Interviewer: The target is a polyketide cyclase from Eubacteriales, possibly a single domain of it: MAEIICTMEERFPAPVETVWNLVTDLDHWQWRSDLKGLTITGPDTFTEHGRDGFSTRFTITCRKANALWEFTLENENLTGTWRGEFRAVEDGTRVTFTERIQPRKWWMRLFARRYLQSQQRRYFEDLQRTLVNRAP

The starting design is a 69-residue minibinder: NPAQNSPEYRRLLRALVRLLQEGFGFSERAARRIVRRMVRDGVLPDPEAVRRMIAMLARLAADAAAEDQ

How does it sit?

Designer: Three binder helices meet a helical patch of the target. Helix 1 reaches the target's F111 and R114, helix 2 covers W106, W107 and L110, and helix 3 runs from W107 past Y115 to S118 and R121. Every structure and binding effect here is computed, not measured. Each variant is compared with the parent sequence, the best design so far.

Interviewer: What is the predicted effect of I34→Y on binding?

Designer: None. The binder's I34, on helix 2, rests against the target's W106 and L110, and tyrosine does likewise. The larger ring seems tolerated without adding anything, so I34 stays.

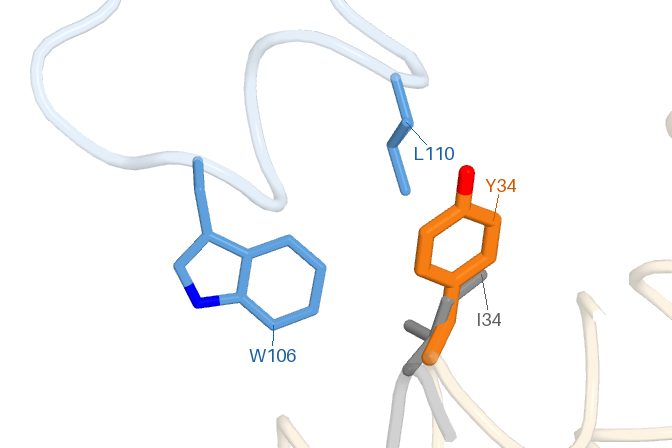
I34→Y beside the target's W106 and L110, with the old side chain gray, the new one orange and target residues blue. Each close-up shows one of several predicted models, with close polar atoms joined by dashes; the discussion ignores those that don't recur across predictions.

Interviewer: Is F24→D/L57→A/A64→L a help, a hindrance, or neither?

Designer: A major hindrance, by prediction, with no reliable placement on the target. In the parent sequence, F24 on helix 1 and L57 on helix 3 both cover the target's F111, while A64 only grazes R114. Replacing two hydrophobic partners of F111 with a charge and a methyl group is plausibly costly, though no change is isolated.

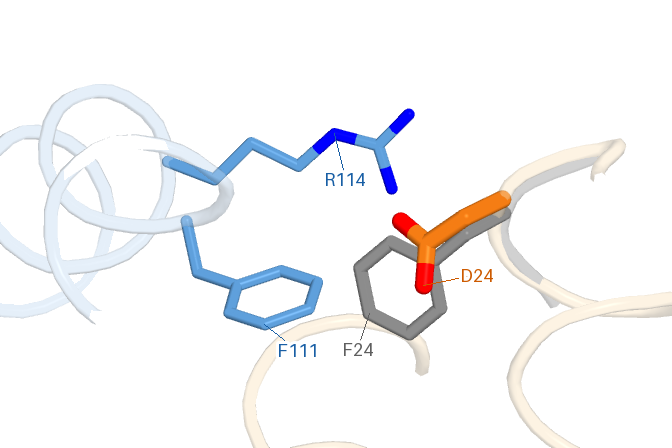
F24→D near the target's F111 and R114, laid onto the parent's pose.

Interviewer: Following R59→E, how does the binder compare?

Designer: It is predicted to bind comparably. R59, on helix 3, lies near the like-charged R122 of the target. Glutamate removes that pairing but hardly reaches R122, which suggests the charge here matters little. R59 remains.

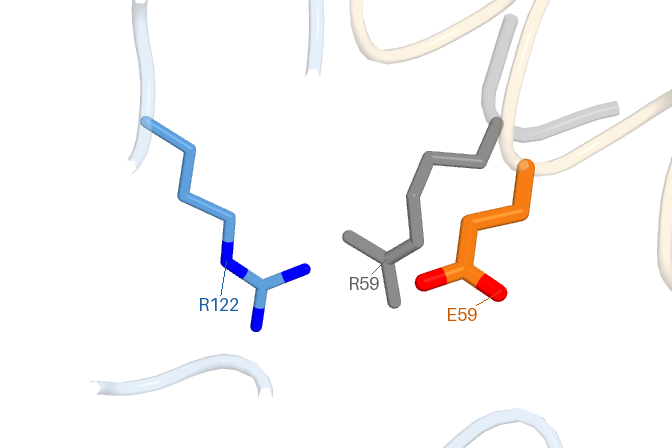
R59→E beside the target's R122.

Interviewer: Weaker or stronger with G23→K/L57→I/E67→V?

Designer: Weaker, in the prediction. Lysine on helix 1 skims the target's R114, as glycine does. I57 still meets F111, joined by the binder's M56, but valine near the end of helix 3 gives up E67's salt bridge to R121. That loss is conspicuous, yet either accompanying change could be responsible.

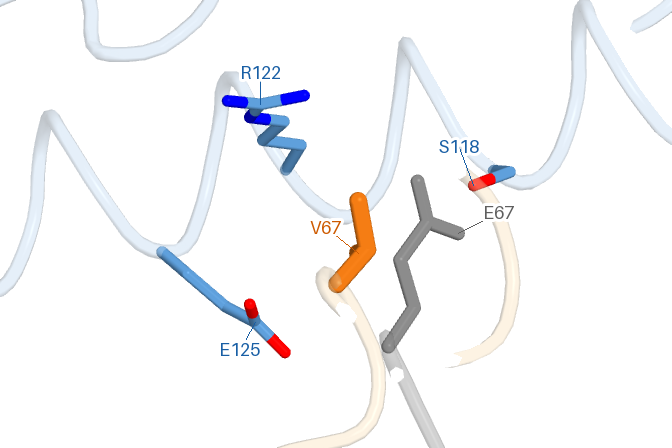
E67→V near the target's S118, R122 and E125, with the old binder laid onto the new pose.

Interviewer: Is binding preserved, improved, or reduced following A64→S?

Designer: Preserved, as modelled. Serine settles against the target's R114, which alanine only brushes. Both are small, and the extra touch apparently earns nothing, so alanine stays.

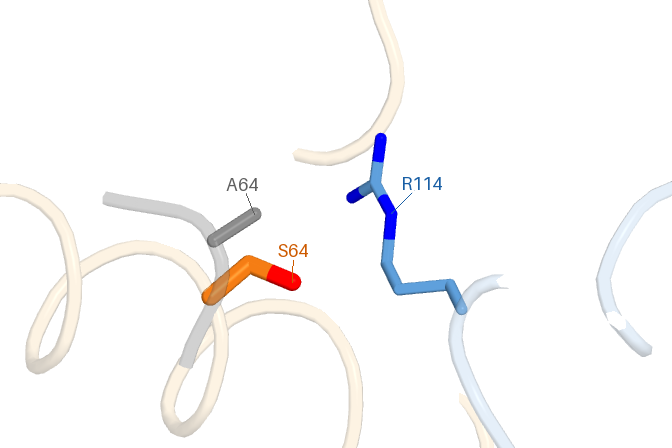
A64→S beside the target's R114.

Interviewer: Is F24→A predicted to improve on the parent sequence?

Designer: No, it is a large step backward, and the binder's position becomes uncertain. The F24 ring lies against the target's F111 and R114, and a methyl group cannot span that space. As the only change, it marks position 24 as a likely anchor.

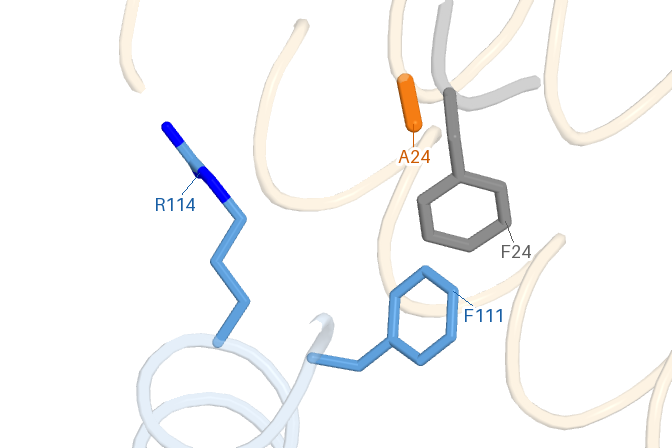
F24→A beside the target's F111 and R114.

Interviewer: A verdict on the predicted effect of M53→V?

Designer: Decline. M53 reaches from helix 3 to the target's W107, whereas the shorter, branched valine scarcely gets there. The binder's M56 takes up contact with W107, but its I34 loses W106. Methionine's reach probably helps seat the binder over both tryptophans.

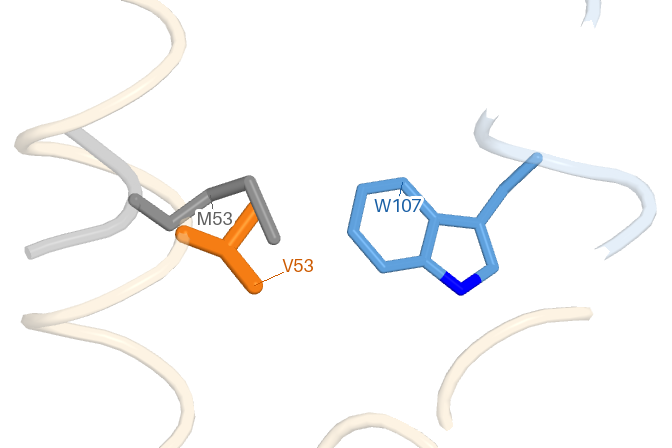
M53→V beside the target's W107.

Interviewer: Your verdict on R37→V/M38→K/L57→V?

Designer: A severe predicted hindrance, leaving no dependable binding arrangement. On helix 2, R37 lies along the target's W106, and M38 touches both W106 and W107. The variant shortens one, charges the other, and trims L57 beside F111. Any of these could spoil the hydrophobic fit.

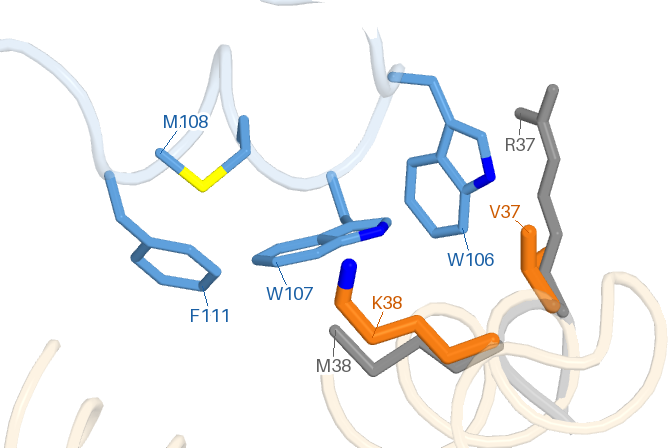
M38→K and R37→V near the target's W106, W107 and F111, laid onto the parent's pose.

Interviewer: How does L57→M/R59→W/D63→E compare with the parent sequence?

Designer: It is expected to bind worse. Along helix 3, M57 keeps contact with the target's F111, and W59 only skims Y115 and Q119. The longer E63 leans on S118 without aspartate's hydrogen bond, and the binder's E67 loses its salt bridge to R121. Those polar losses may contribute, but the changes cannot be separated.

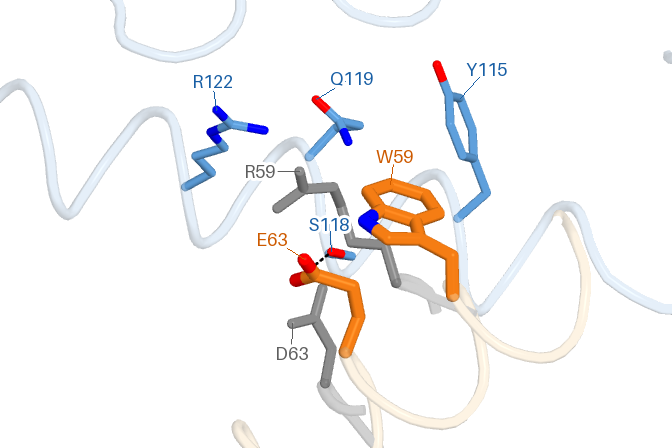
D63→E and R59→W near the target's Y115, S118, Q119 and R122.

Interviewer: R37→E/M38→Q/D41→F: weaker or stronger?

Designer: Much weaker, by computation, and no convincing complex emerges. All three original residues touch the target's W106, D41 through a hydrogen bond that phenylalanine's side chain cannot make. Glutamate and glutamine also offer less nonpolar surface than the residues they replace. Together they probably undo helix 2's hold on the tryptophans.

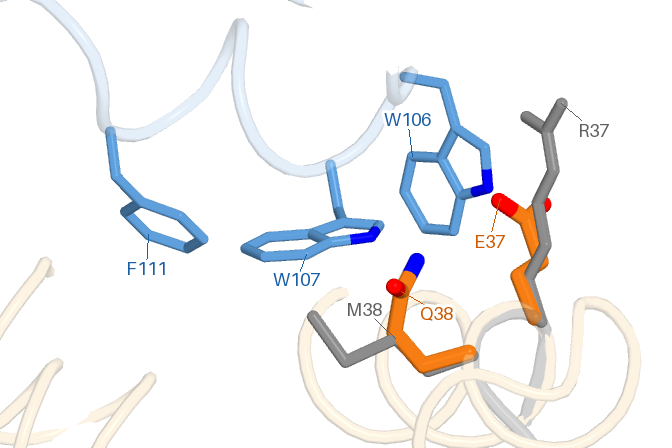
M38→Q and R37→E near the target's W106, W107 and F111, laid onto the parent's pose.

Interviewer: Does L57→M/L60→A/A64→L preserve, improve, or reduce binding?

Designer: It greatly reduces predicted binding, and the model cannot place the binder with assurance. L60, on helix 3, normally lies against the target's R114 and Y115. Alanine may leave a gap there, while L64 may crowd R114 and M57 may fit F111 differently. None can be blamed alone.

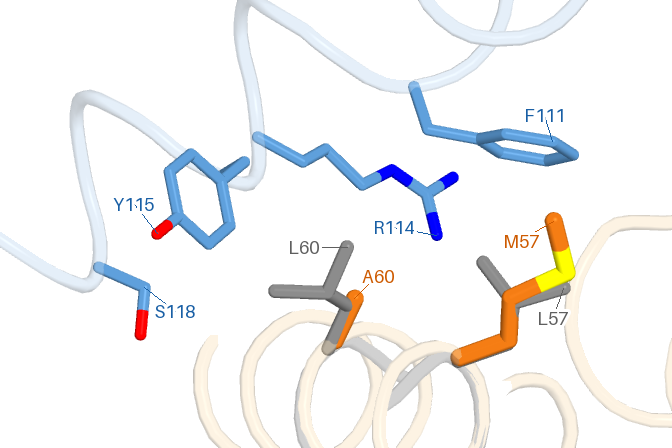
L60→A and L57→M near the target's F111, R114, Y115 and S118, laid onto the parent's pose.

Interviewer: Would F24→Y/L57→F/L60→A be an improvement?

Designer: No, a predicted step backward. Y24 retains the target's F111 and R114, and F57 reaches L110 as well as F111. A60 touches F111 and Y115 but lacks leucine's contact with R114. The binder's M56 gains W107 and F111, while its L20 loses F111. The contacts seem to rearrange into a poorer fit.

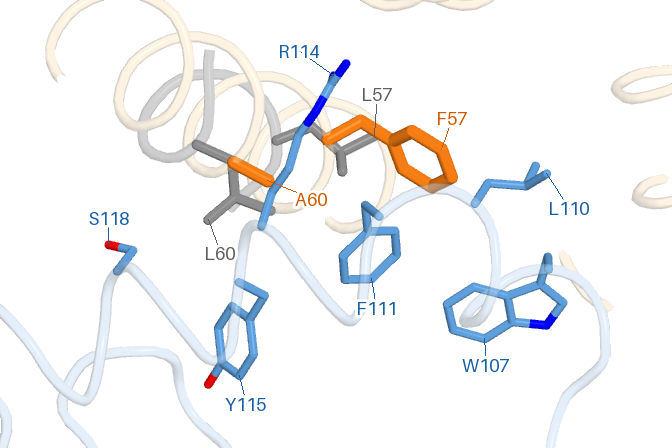
L60→A and L57→F among the target's L110, F111, R114 and Y115.

Interviewer: And E67→A, its predicted effect?

Designer: None. The salt bridge to the target's R121 disappears, and alanine simply rests against that arginine. The bridge therefore looks dispensable, perhaps because water competes for charges at the interface's edge, and its loss is a poor explanation for the earlier declines. The parent sequence keeps E67.

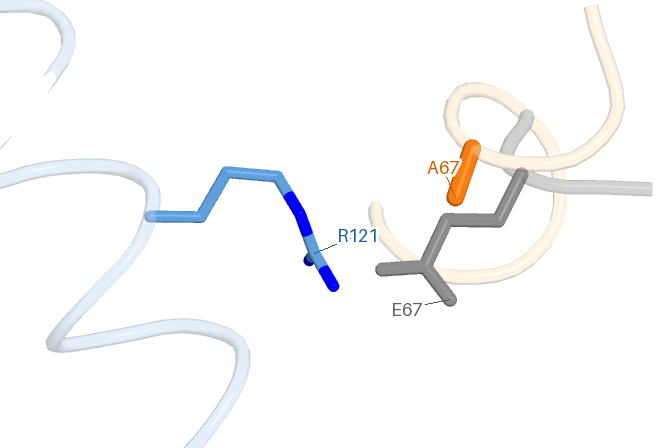
E67→A beside the target's R121.

Interviewer: Does G23→K/M53→I/L57→I help, hinder, or do neither?

Designer: It hinders predicted binding badly, and the docking becomes unreliable. K23 and I57 appear in an earlier variant that still docks, which casts suspicion on I53 beside the target's W107. Like valine, isoleucine branches near the backbone and lacks methionine's reach, though the combination may be what matters.

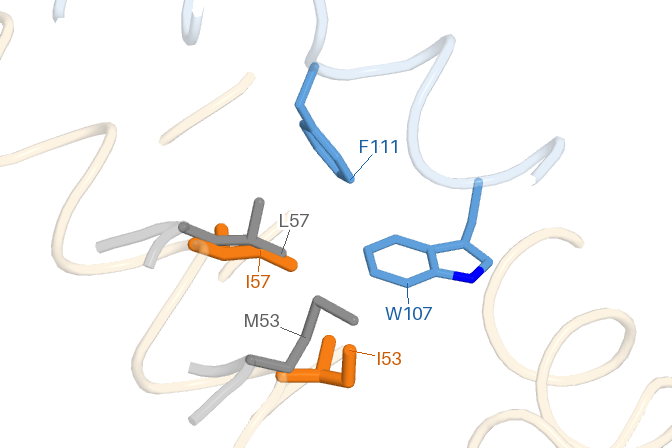
L57→I and M53→I near the target's W107 and F111.

Interviewer: How does the binder compare after M56→F?

Designer: It is predicted to bind better. M56, on helix 3, only grazes the target's W107, while phenylalanine nestles against the target's F54 and Y115. A ring probably covers this aromatic surface more fully. This variant becomes the parent sequence.

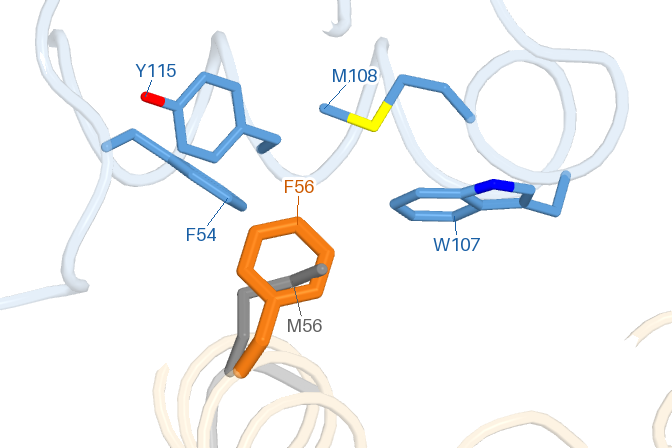
M56→F among the target's F54, W107, M108 and Y115.

Interviewer: Weaker or stronger with L20→A?

Designer: Weaker, as modelled. L20 extends from helix 1 to the target's F111, and alanine makes no lasting contact. The binder's loop residue F26 picks up F111, apparently without making up the loss. Leucine stays.

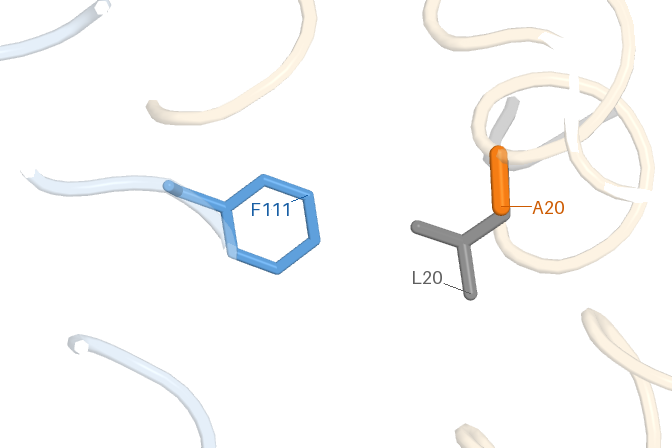
L20→A beside the target's F111.

Interviewer: Is binding preserved, improved, or reduced by R10→K/F24→H/F26→Y?

Designer: Improved, in the prediction. Position 10, on helix 1, has no lasting target contact with either residue. H24 keeps a ring against the target's F111 and R114 and adds a hydrogen bond to R114. Y26 brushes L110 and F111, where phenylalanine brushes F111. The hydrogen bond is a plausible cause, but nothing isolates it. All three changes join F56 in the parent sequence.

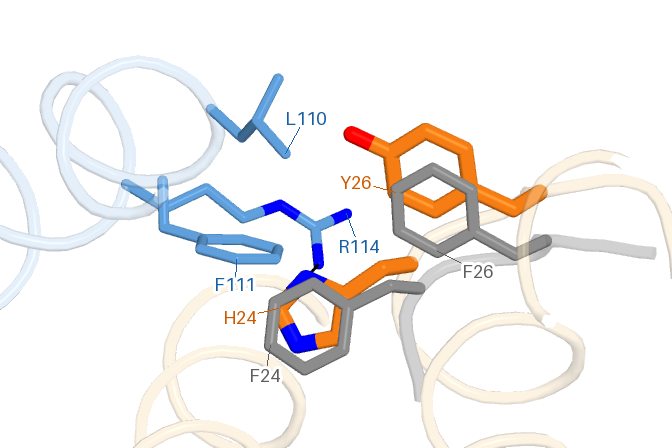
F24→H and F26→Y near the target's L110, F111 and R114.

Interviewer: Is A61→V predicted to be an improvement?

Designer: No, a step backward. Either residue at this helix 3 position only skims the target's R114, but with valine the binder's A64 loses the contact it now has with that arginine. The branched side chain may nudge the helix away, so alanine stays.

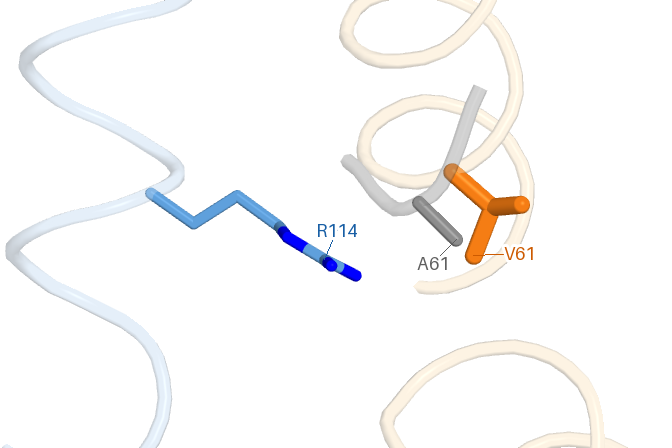
A61→V beside the target's R114.

Interviewer: Which design is best overall?

Designer: The one carrying R10→K/F24→H/F26→Y/M56→F, predicted to bind far better than the start, with a confidently modelled interface: NPAQNSPEYKRLLRALVRLLQEGHGYSERAARRIVRRMVRDGVLPDPEAVRRMIAFLARLAADAAAEDQ

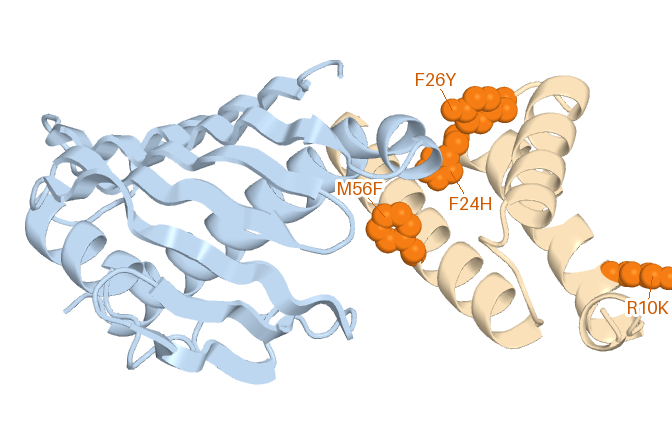
The final complex, with the target pale blue, the binder pale orange and side chains that differ from the start as orange spheres.

Interviewer: What does this target want from a binder?

Designer: The predictions favor close cover of its aromatic residues. Around the target's F111, that means leucine at binder position 20, probably leucine at 57, and a ring at 24, where histidine can also hydrogen-bond to R114. For Y115, they favor phenylalanine at 56, alongside L60. W107 suits a long, flexible methionine at 53. The binder's I34, R37, M38, D41 and V43 complete the cover of W106 and W107, though only 34 is varied alone, and it accepts tyrosine.

Near the target's R114, the best design keeps small residues: G23, whose backbone hydrogen-bonds to it, A61 and A64. The binder's D63 hydrogen-bonds to S118, while the charges at 59 and 67 appear to matter little. The predictions argue against shrinking 20 or 24 to alanine, putting valine at 53 or 61, or replacing several central contacts with smaller or more polar side chains.